Variants of a minibinder against a putative Se/S carrier protein-like domain-containing protein

The target was a bacterial putative Se/S carrier protein-like domain-containing protein.

Target sequence: MKCVFIFESIHRVMKAEKLLKGKGIKIDLVPVPREISSDCGVAIELSTDSEKEACLLLGENKVSILECYARGPEGRFEKKVEIKI

Starting binder sequence: GNATADYRIEVDDDGRPFLELIERLPGRRRTFRLFMSARKAADWLDMLESTYPTRDGTIYFPSEEEAELLGELFERIAAEHPDAELEVDAAN

Computed backbone of the complex, before any changes:
Amino acid sequence: MKCVFIFESIHRVMKAEKLLKGKGIKIDLVPVPREISSDCGVAIELSTDSEKEACLLLGENKVSILECYARGPEGRFEKKVEIKI
Amino acid sequence: GNATADYRIEVDDDGRPFLELIERLPGRRRTFRLFMSARKAADWLDMLESTYPTRDGTIYFPSEEEAELLGELFERIAAEHPDAELEVDAAN
């Protein structure tokens, strides 16, 4: 299963990509599907197994994730609720 | 501003589909050809239309910085997808 991180801008996506790749976390750059409303049409896709490590790394470097979606093998997106508290 | 880009999906002489982006900036021009399946090219074309102001196959960039960033994005897409290939041609 994959998750997809939505960011506020392409600047943020590229910074996140560099950080994640630098830590050895496997990611893909993917277009945001039309059914997801976003100002930035590019997102980062990664394995759910890497999600916690990725979130920690991005948080440590102050790169905010706006939304996270789950993507099943069939390519469907289901919004994951961010739990902060 | 004075930065634009034309985008389209084309097929080369060998039948390989690609997403083409022709950026026009003051005093220079850059052509990007991102070779990938027609389906993936269409998905990335949809990204262009959802992210930038477009009309009739042309992007009207808010600034030259956004045009530079899109070029960088194409390079990173190719780097992340081993089945993709990028050709870049620059001229003034």

Every structure and outcome here was predicted by computation, and none was measured.

1. The first trial made the replacements W44→F/H81→L in the starting binder, our initial parent, meaning the best design so far. W44, on the first helix, lay against target L29, V30, P31 and V42, while loop residue H81 had no regular partner. The variant showed greatly reduced predicted binding, and it could not be placed reliably on the target. Phenylalanine may be too small to cover this nonpolar patch, although the two replacements were not tested apart.

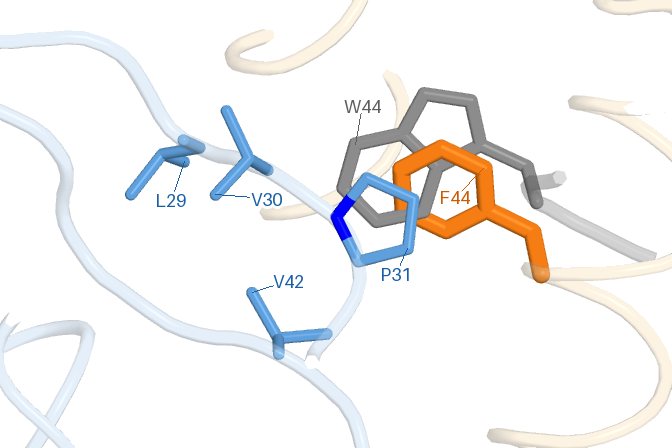
W44→F, with the old side chain in gray, the new one in orange, and target L29, V30, P31 and V42 in blue. The close-ups each come from a single predicted structure, whose polar contacts are dashed; a bond that most other predictions lack is treated as absent in the text.

2. Next came D46→Q/M47→H, on the same helix. Binder D46 had formed a salt bridge with target R34, and M47 had rested on target G41 and V42. With these replacements, the complex was predicted to form less readily. No dependable arrangement emerged. Glutamine gives up the charge and histidine puts a polar ring on a nonpolar surface, so either could have been costly.

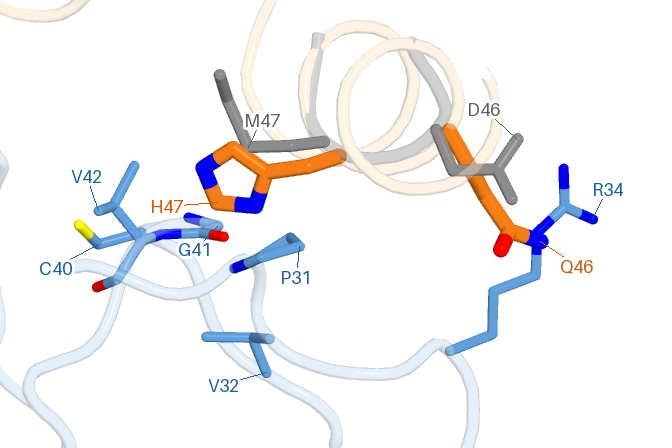
D46→Q/M47→H overlaid on the parent's pose, near target R34, G41 and V42.

3. T58→R changed a binder strand residue that had no lasting contact with the target. The computed outcome for engagement was essentially no change, and the parent was kept. The arginine found no steady partner either, probably because it lay too far from the interface.

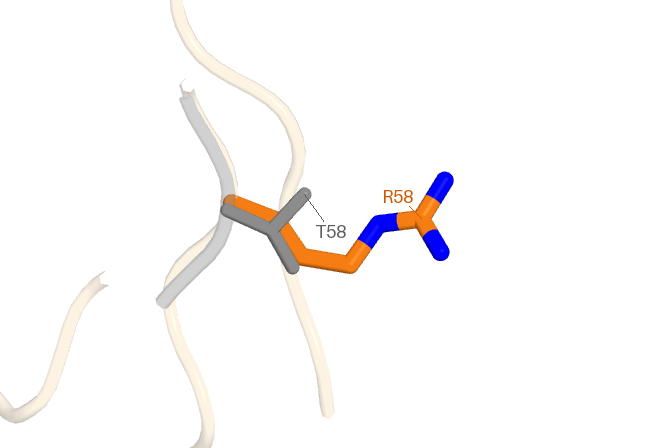
T58→R, with no target residue near enough to draw.

4. M47→I/E80→H involved both binder helices. M47 had touched target G41 and V42, while E80, on the second helix, paired with target K21 but sat near the target's acidic E17 and D28. This variant showed much weaker modelled binding. Its position was uncertain, so contacts could not explain the loss. Branched isoleucine may have fitted poorly where flexible methionine had been, or histidine may have been a poor partner for the lysine.

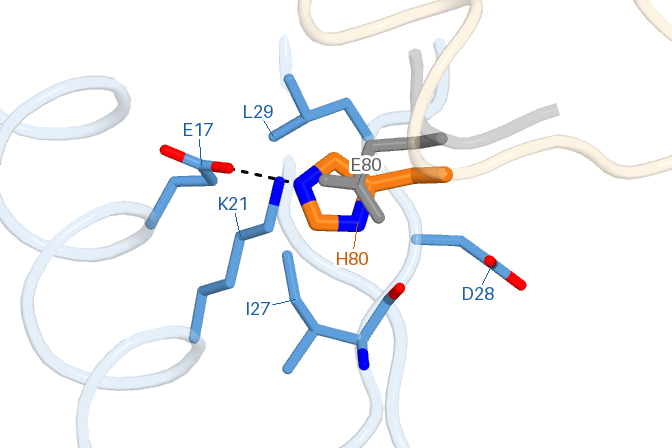
E80→H beside target E17, K21, I27 and D28.

5. W44→V/E80→D replaced the tryptophan covering target L29 through P31 and V42, along with the glutamate paired with target K21. The complex was expected to form far less readily, and no trustworthy pose was found. Valine supplies little of tryptophan's surface, and aspartate keeps the negative charge with a shorter reach. Both plausibly contributed.

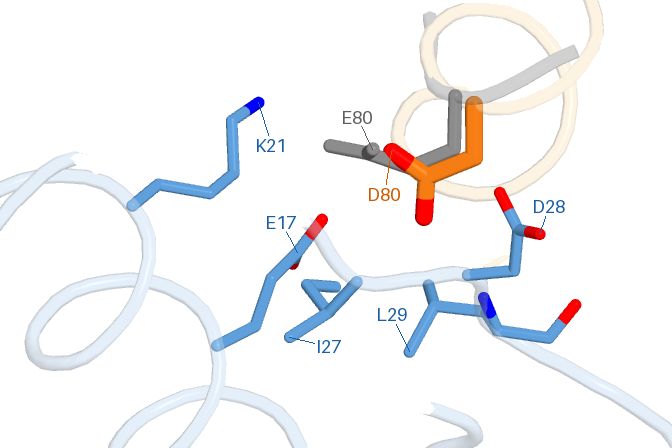
E80→D overlaid on the parent's pose, near target E17, K21 and D28.

6. In M47→L/L73→M, both original residues had touched target V42, with M47 also meeting target G41 and second-helix L73 meeting target M14. The predicted outcome was a large loss of engagement, with no well-defined complex. Since both new side chains were still hydrophobic, shape apparently mattered at one or both positions.

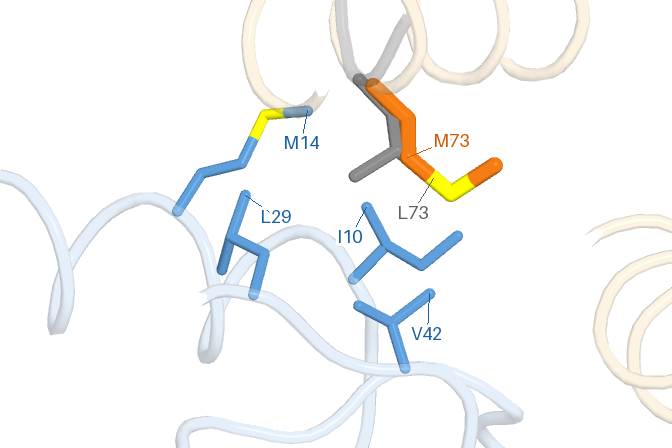
L73→M overlaid on the parent's pose, among target I10, M14, L29 and V42.

7. L69→A/A90→P altered a second-helix leucine that sat against target I10, H11 and M14, and a strand alanine with no regular contact. The variant showed reduced binding in the prediction, and its placement was unsure. Trimming the leucine probably removed useful packing against the target's helix, though proline might also have disturbed the binder's strand.

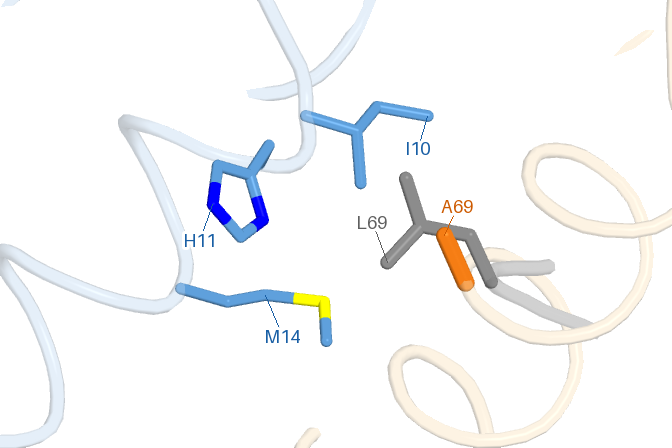
L69→A facing target I10, H11 and M14.

8. E66→R/L73→F lay within the second helix, where E66 had no steady partner and L73 touched target M14 and V42. After these replacements, the modelled complex formed much less readily. There was no reliable pose to inspect. An aromatic ring may have been too bulky at position 73, but the charge reversal could not be excluded as a cause.

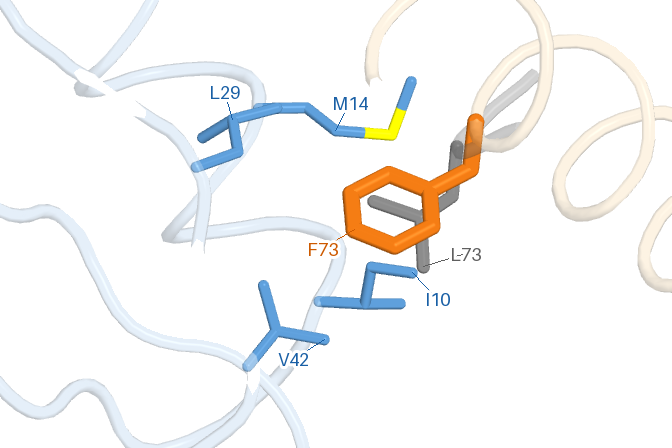
L73→F among target I10, M14, L29 and V42.

9. Y52→V changed a binder loop residue that only grazed target I10. The outcome for predicted engagement was a large loss, and the binder no longer had a clear position. So light a contact did not explain this. Perhaps the tyrosine supported the binder's own structure next to the interface.

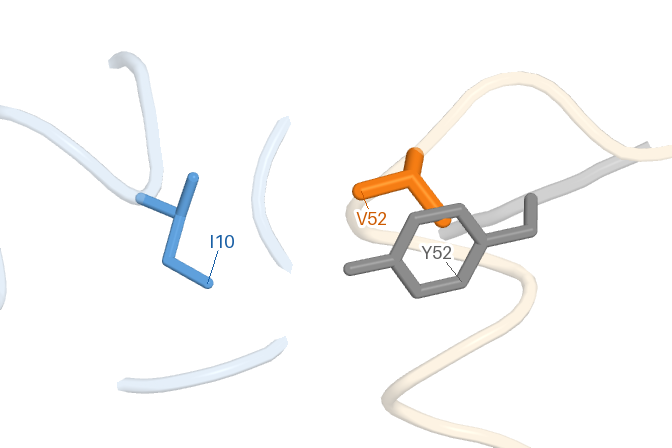
Y52→V next to target I10.

10. A79→E/H81→D placed acids late in the second helix and in the following loop, where neither old residue had a consistent contact. The variant showed improved predicted binding and became the parent. Binder E79 formed a salt bridge with target K21, despite lying near target E17, while D81 brushed target D28. Binder M47, I77 and E80 also gained packing on target P31, L29 and I27, respectively. The ion pair and closer fit may both have helped, but neither replacement was isolated.

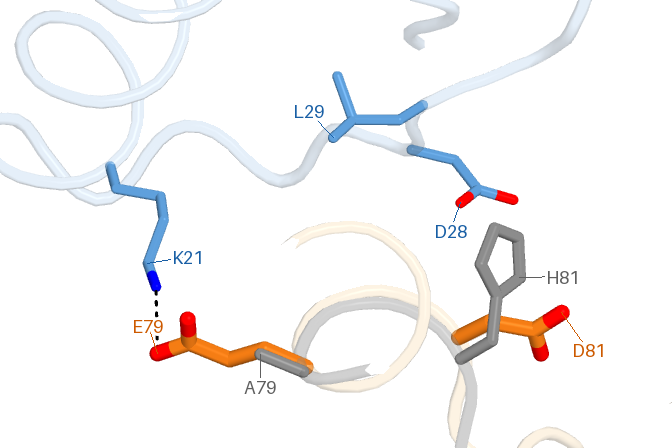
A79→E/H81→D near target K21, D28 and L29.

11. E80→N removed the charge from a binder residue that paired with target K21 and touched target I27, close to the target's like-charged E17. The complex was predicted to form far more readily, and the replacement was carried forward. N80 hydrogen-bonded to both E17 and K21 and lay against K21 and I27. A neutral amide can donate and accept hydrogen bonds, which likely let it engage both charges without repulsion. Aspartate, tried earlier in a pair, has a similar size but remains acidic.

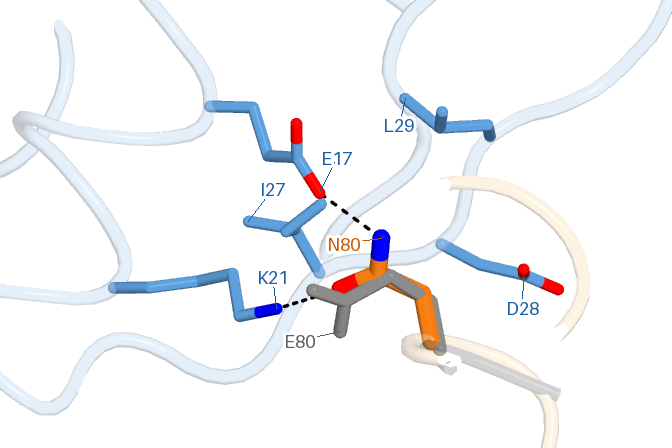
E80→N among target E17, K21, I27 and D28.

12. R76→K exchanged basic residues on the second helix, where the arginine had leaned on target E17. The modelled outcome for engagement was no appreciable change, so the parent kept R76. The lysine touched target M14 and E17 and formed a salt bridge with the latter. Either long, positive side chain seemed able to serve here.

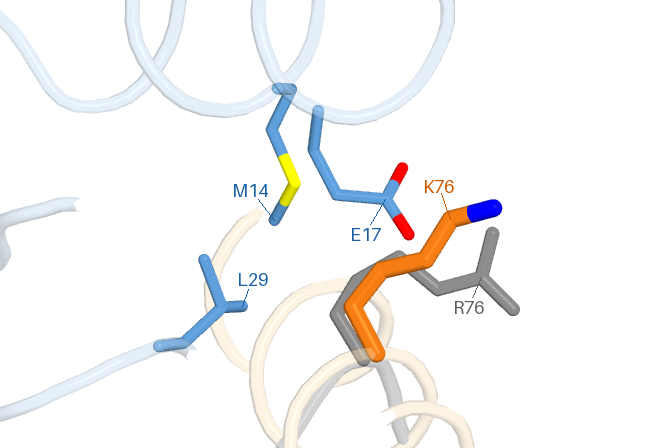
R76→K beside target M14, E17 and L29.

13. E72→I/L73→E changed neighbors that both contacted target M14, with L73 also reaching target V42. This variant showed sharply reduced computed binding and had no credible placement. Burying a carboxylate among nonpolar residues at position 73 was a likely cause, although the contribution of binder I72 remained unknown.

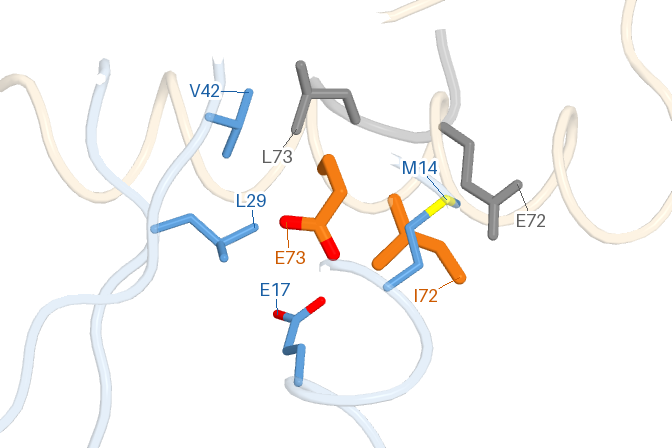
E72→I/L73→E near target M14, E17, L29 and V42.

14. In M47→F/D81→G, the methionine had rested on target P31 and G41, and the aspartate had sat near the like-charged target D28. The complex was expected to form about as readily as before, and the parent stayed. F47 met target I10, G41 and V42, while G81 scarcely reached D28. Among other shifts, binder S50 gained contact with target C40, but L69 left target M14 and N80 lost its hydrogen bond to target K21. The gains and losses may have cancelled.

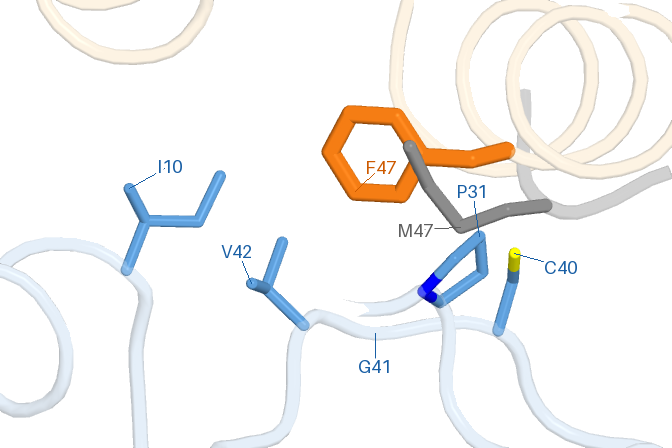
M47→F among target I10, P31, C40, G41 and V42.

15. L73→I/E75→I put isoleucines into the second helix, where L73 had touched target M14 and V42 and E75 had no regular partner. The predicted outcome for engagement was an improvement, making this the parent. I73 kept those contacts and added target I10, whereas I75 made no steady contact. Binder N80 gained a backbone hydrogen bond with target K26, E79 lost its salt bridge to target K21, and D81 no longer held its charge near target D28. A better fit at position 73 was plausible, though I75 might have helped indirectly.

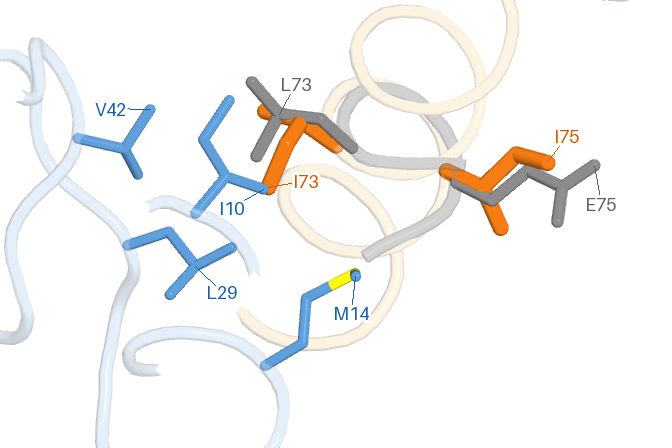
L73→I/E75→I with target I10, M14, L29 and V42.

16. M47→F/I73→L replaced the methionine lying on target P31 and G41 and the isoleucine touching target I10, M14 and V42. The variant showed reduced modelled binding. F47 again met target I10, G41 and V42, but L73 no longer reached I10. Binder N80 lost its hydrogen bonds to target K21 and K26, although E79 regained its salt bridge. Because F47 had been tolerated in trial 14, the result pointed toward isoleucine being preferable at position 73, without proving it.

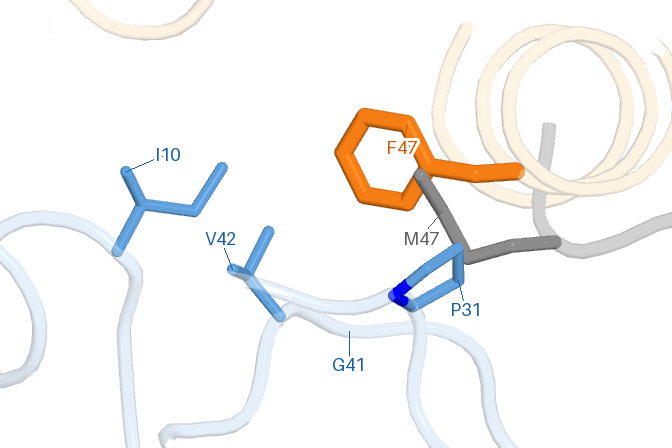
M47→F beside target I10, P31, G41 and V42.

17. E79→P replaced a glutamate near the end of the second helix whose charge lay close to target E17. With this replacement, the complex was computed to form about as readily, and the parent was retained. P79 only skimmed target K21. Binder D46 lost its salt bridge to target R34, and I77 lost contact with target L29. Relief of charge repulsion may have offset those losses.

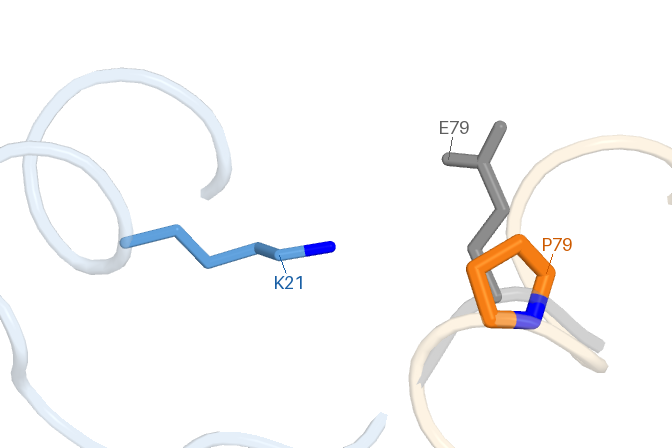
E79→P next to target K21.

18. W44→F/R76→M changed the tryptophan spanning target L29, V30, P31 and V42, and the arginine that touched target M14 and paired with target E17. The outcome for predicted engagement was a large loss. The binder shifted, so that F44 met target I10 and M76 occupied the tryptophan's former patch. The salt bridge from binder D46 to target R34 disappeared, as did the contact of I73 with target V42 and the hydrogen bond from N80 to target K21. One or both original residues probably helped set the binder's orientation.

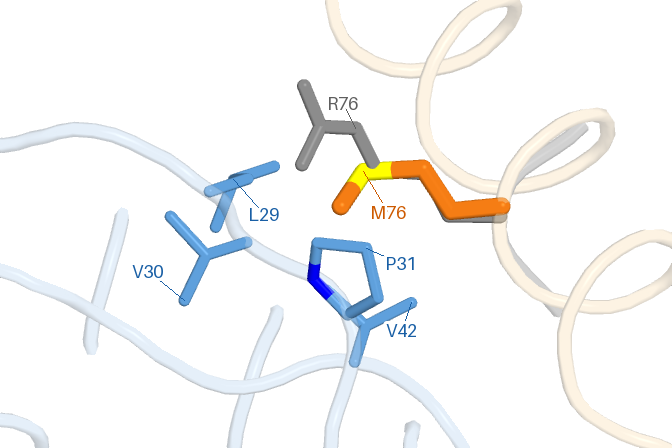
R76→M near target L29, V30, P31 and V42, with the parent overlaid on the variant's pose.

The best design overall came from trial 15. It carried L73→I/E75→I/A79→E/E80→N/H81→D, had a confidently modelled interface, and was predicted to bind far better than the start.

Final binder sequence: GNATADYRIEVDDDGRPFLELIERLPGRRRTFRLFMSARKAADWLDMLESTYPTRDGTIYFPSEEEAELLGEIFIRIAENDPDAELEVDAAN

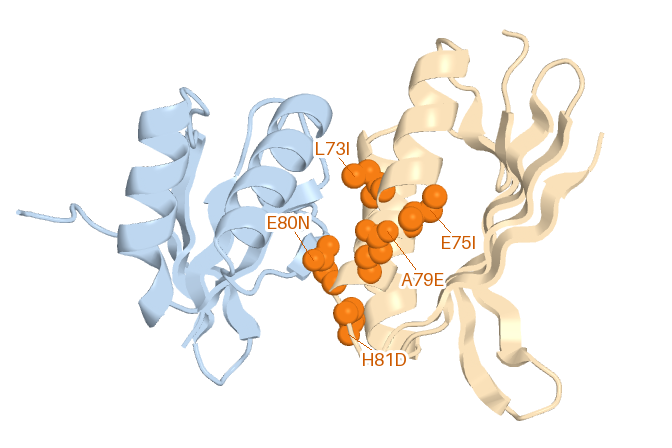
The whole final complex, with the target in pale blue, the binder in pale orange, and side chains that differ from the start as orange spheres.

So what did this target want from a binder? The predictions favored a closely fitted nonpolar center presented by two helices. On the first, the broad ring of W44 covered target L29, V30, P31 and V42, and M47 lay on target P31 and G41. On the second, L69 met target I10 and H11, I73 fitted against target I10, M14 and V42, and I77 touched target L29.

Around that center, the predictions favored matched polar groups: an acid at binder position 46 for target R34, arginine or lysine at 76 for target E17, and, most clearly, a neutral asparagine at 80 between target E17 and K21. Binder positions 58 and 79 tolerated the replacements tried.

The predictions argued against an acid at binder position 80 and against exchanging Y52 for valine. With less certainty, because these replacements came in pairs, they also disfavored smaller side chains at 44 or 69, histidine, isoleucine or leucine at 47, and methionine, phenylalanine or glutamate at 73.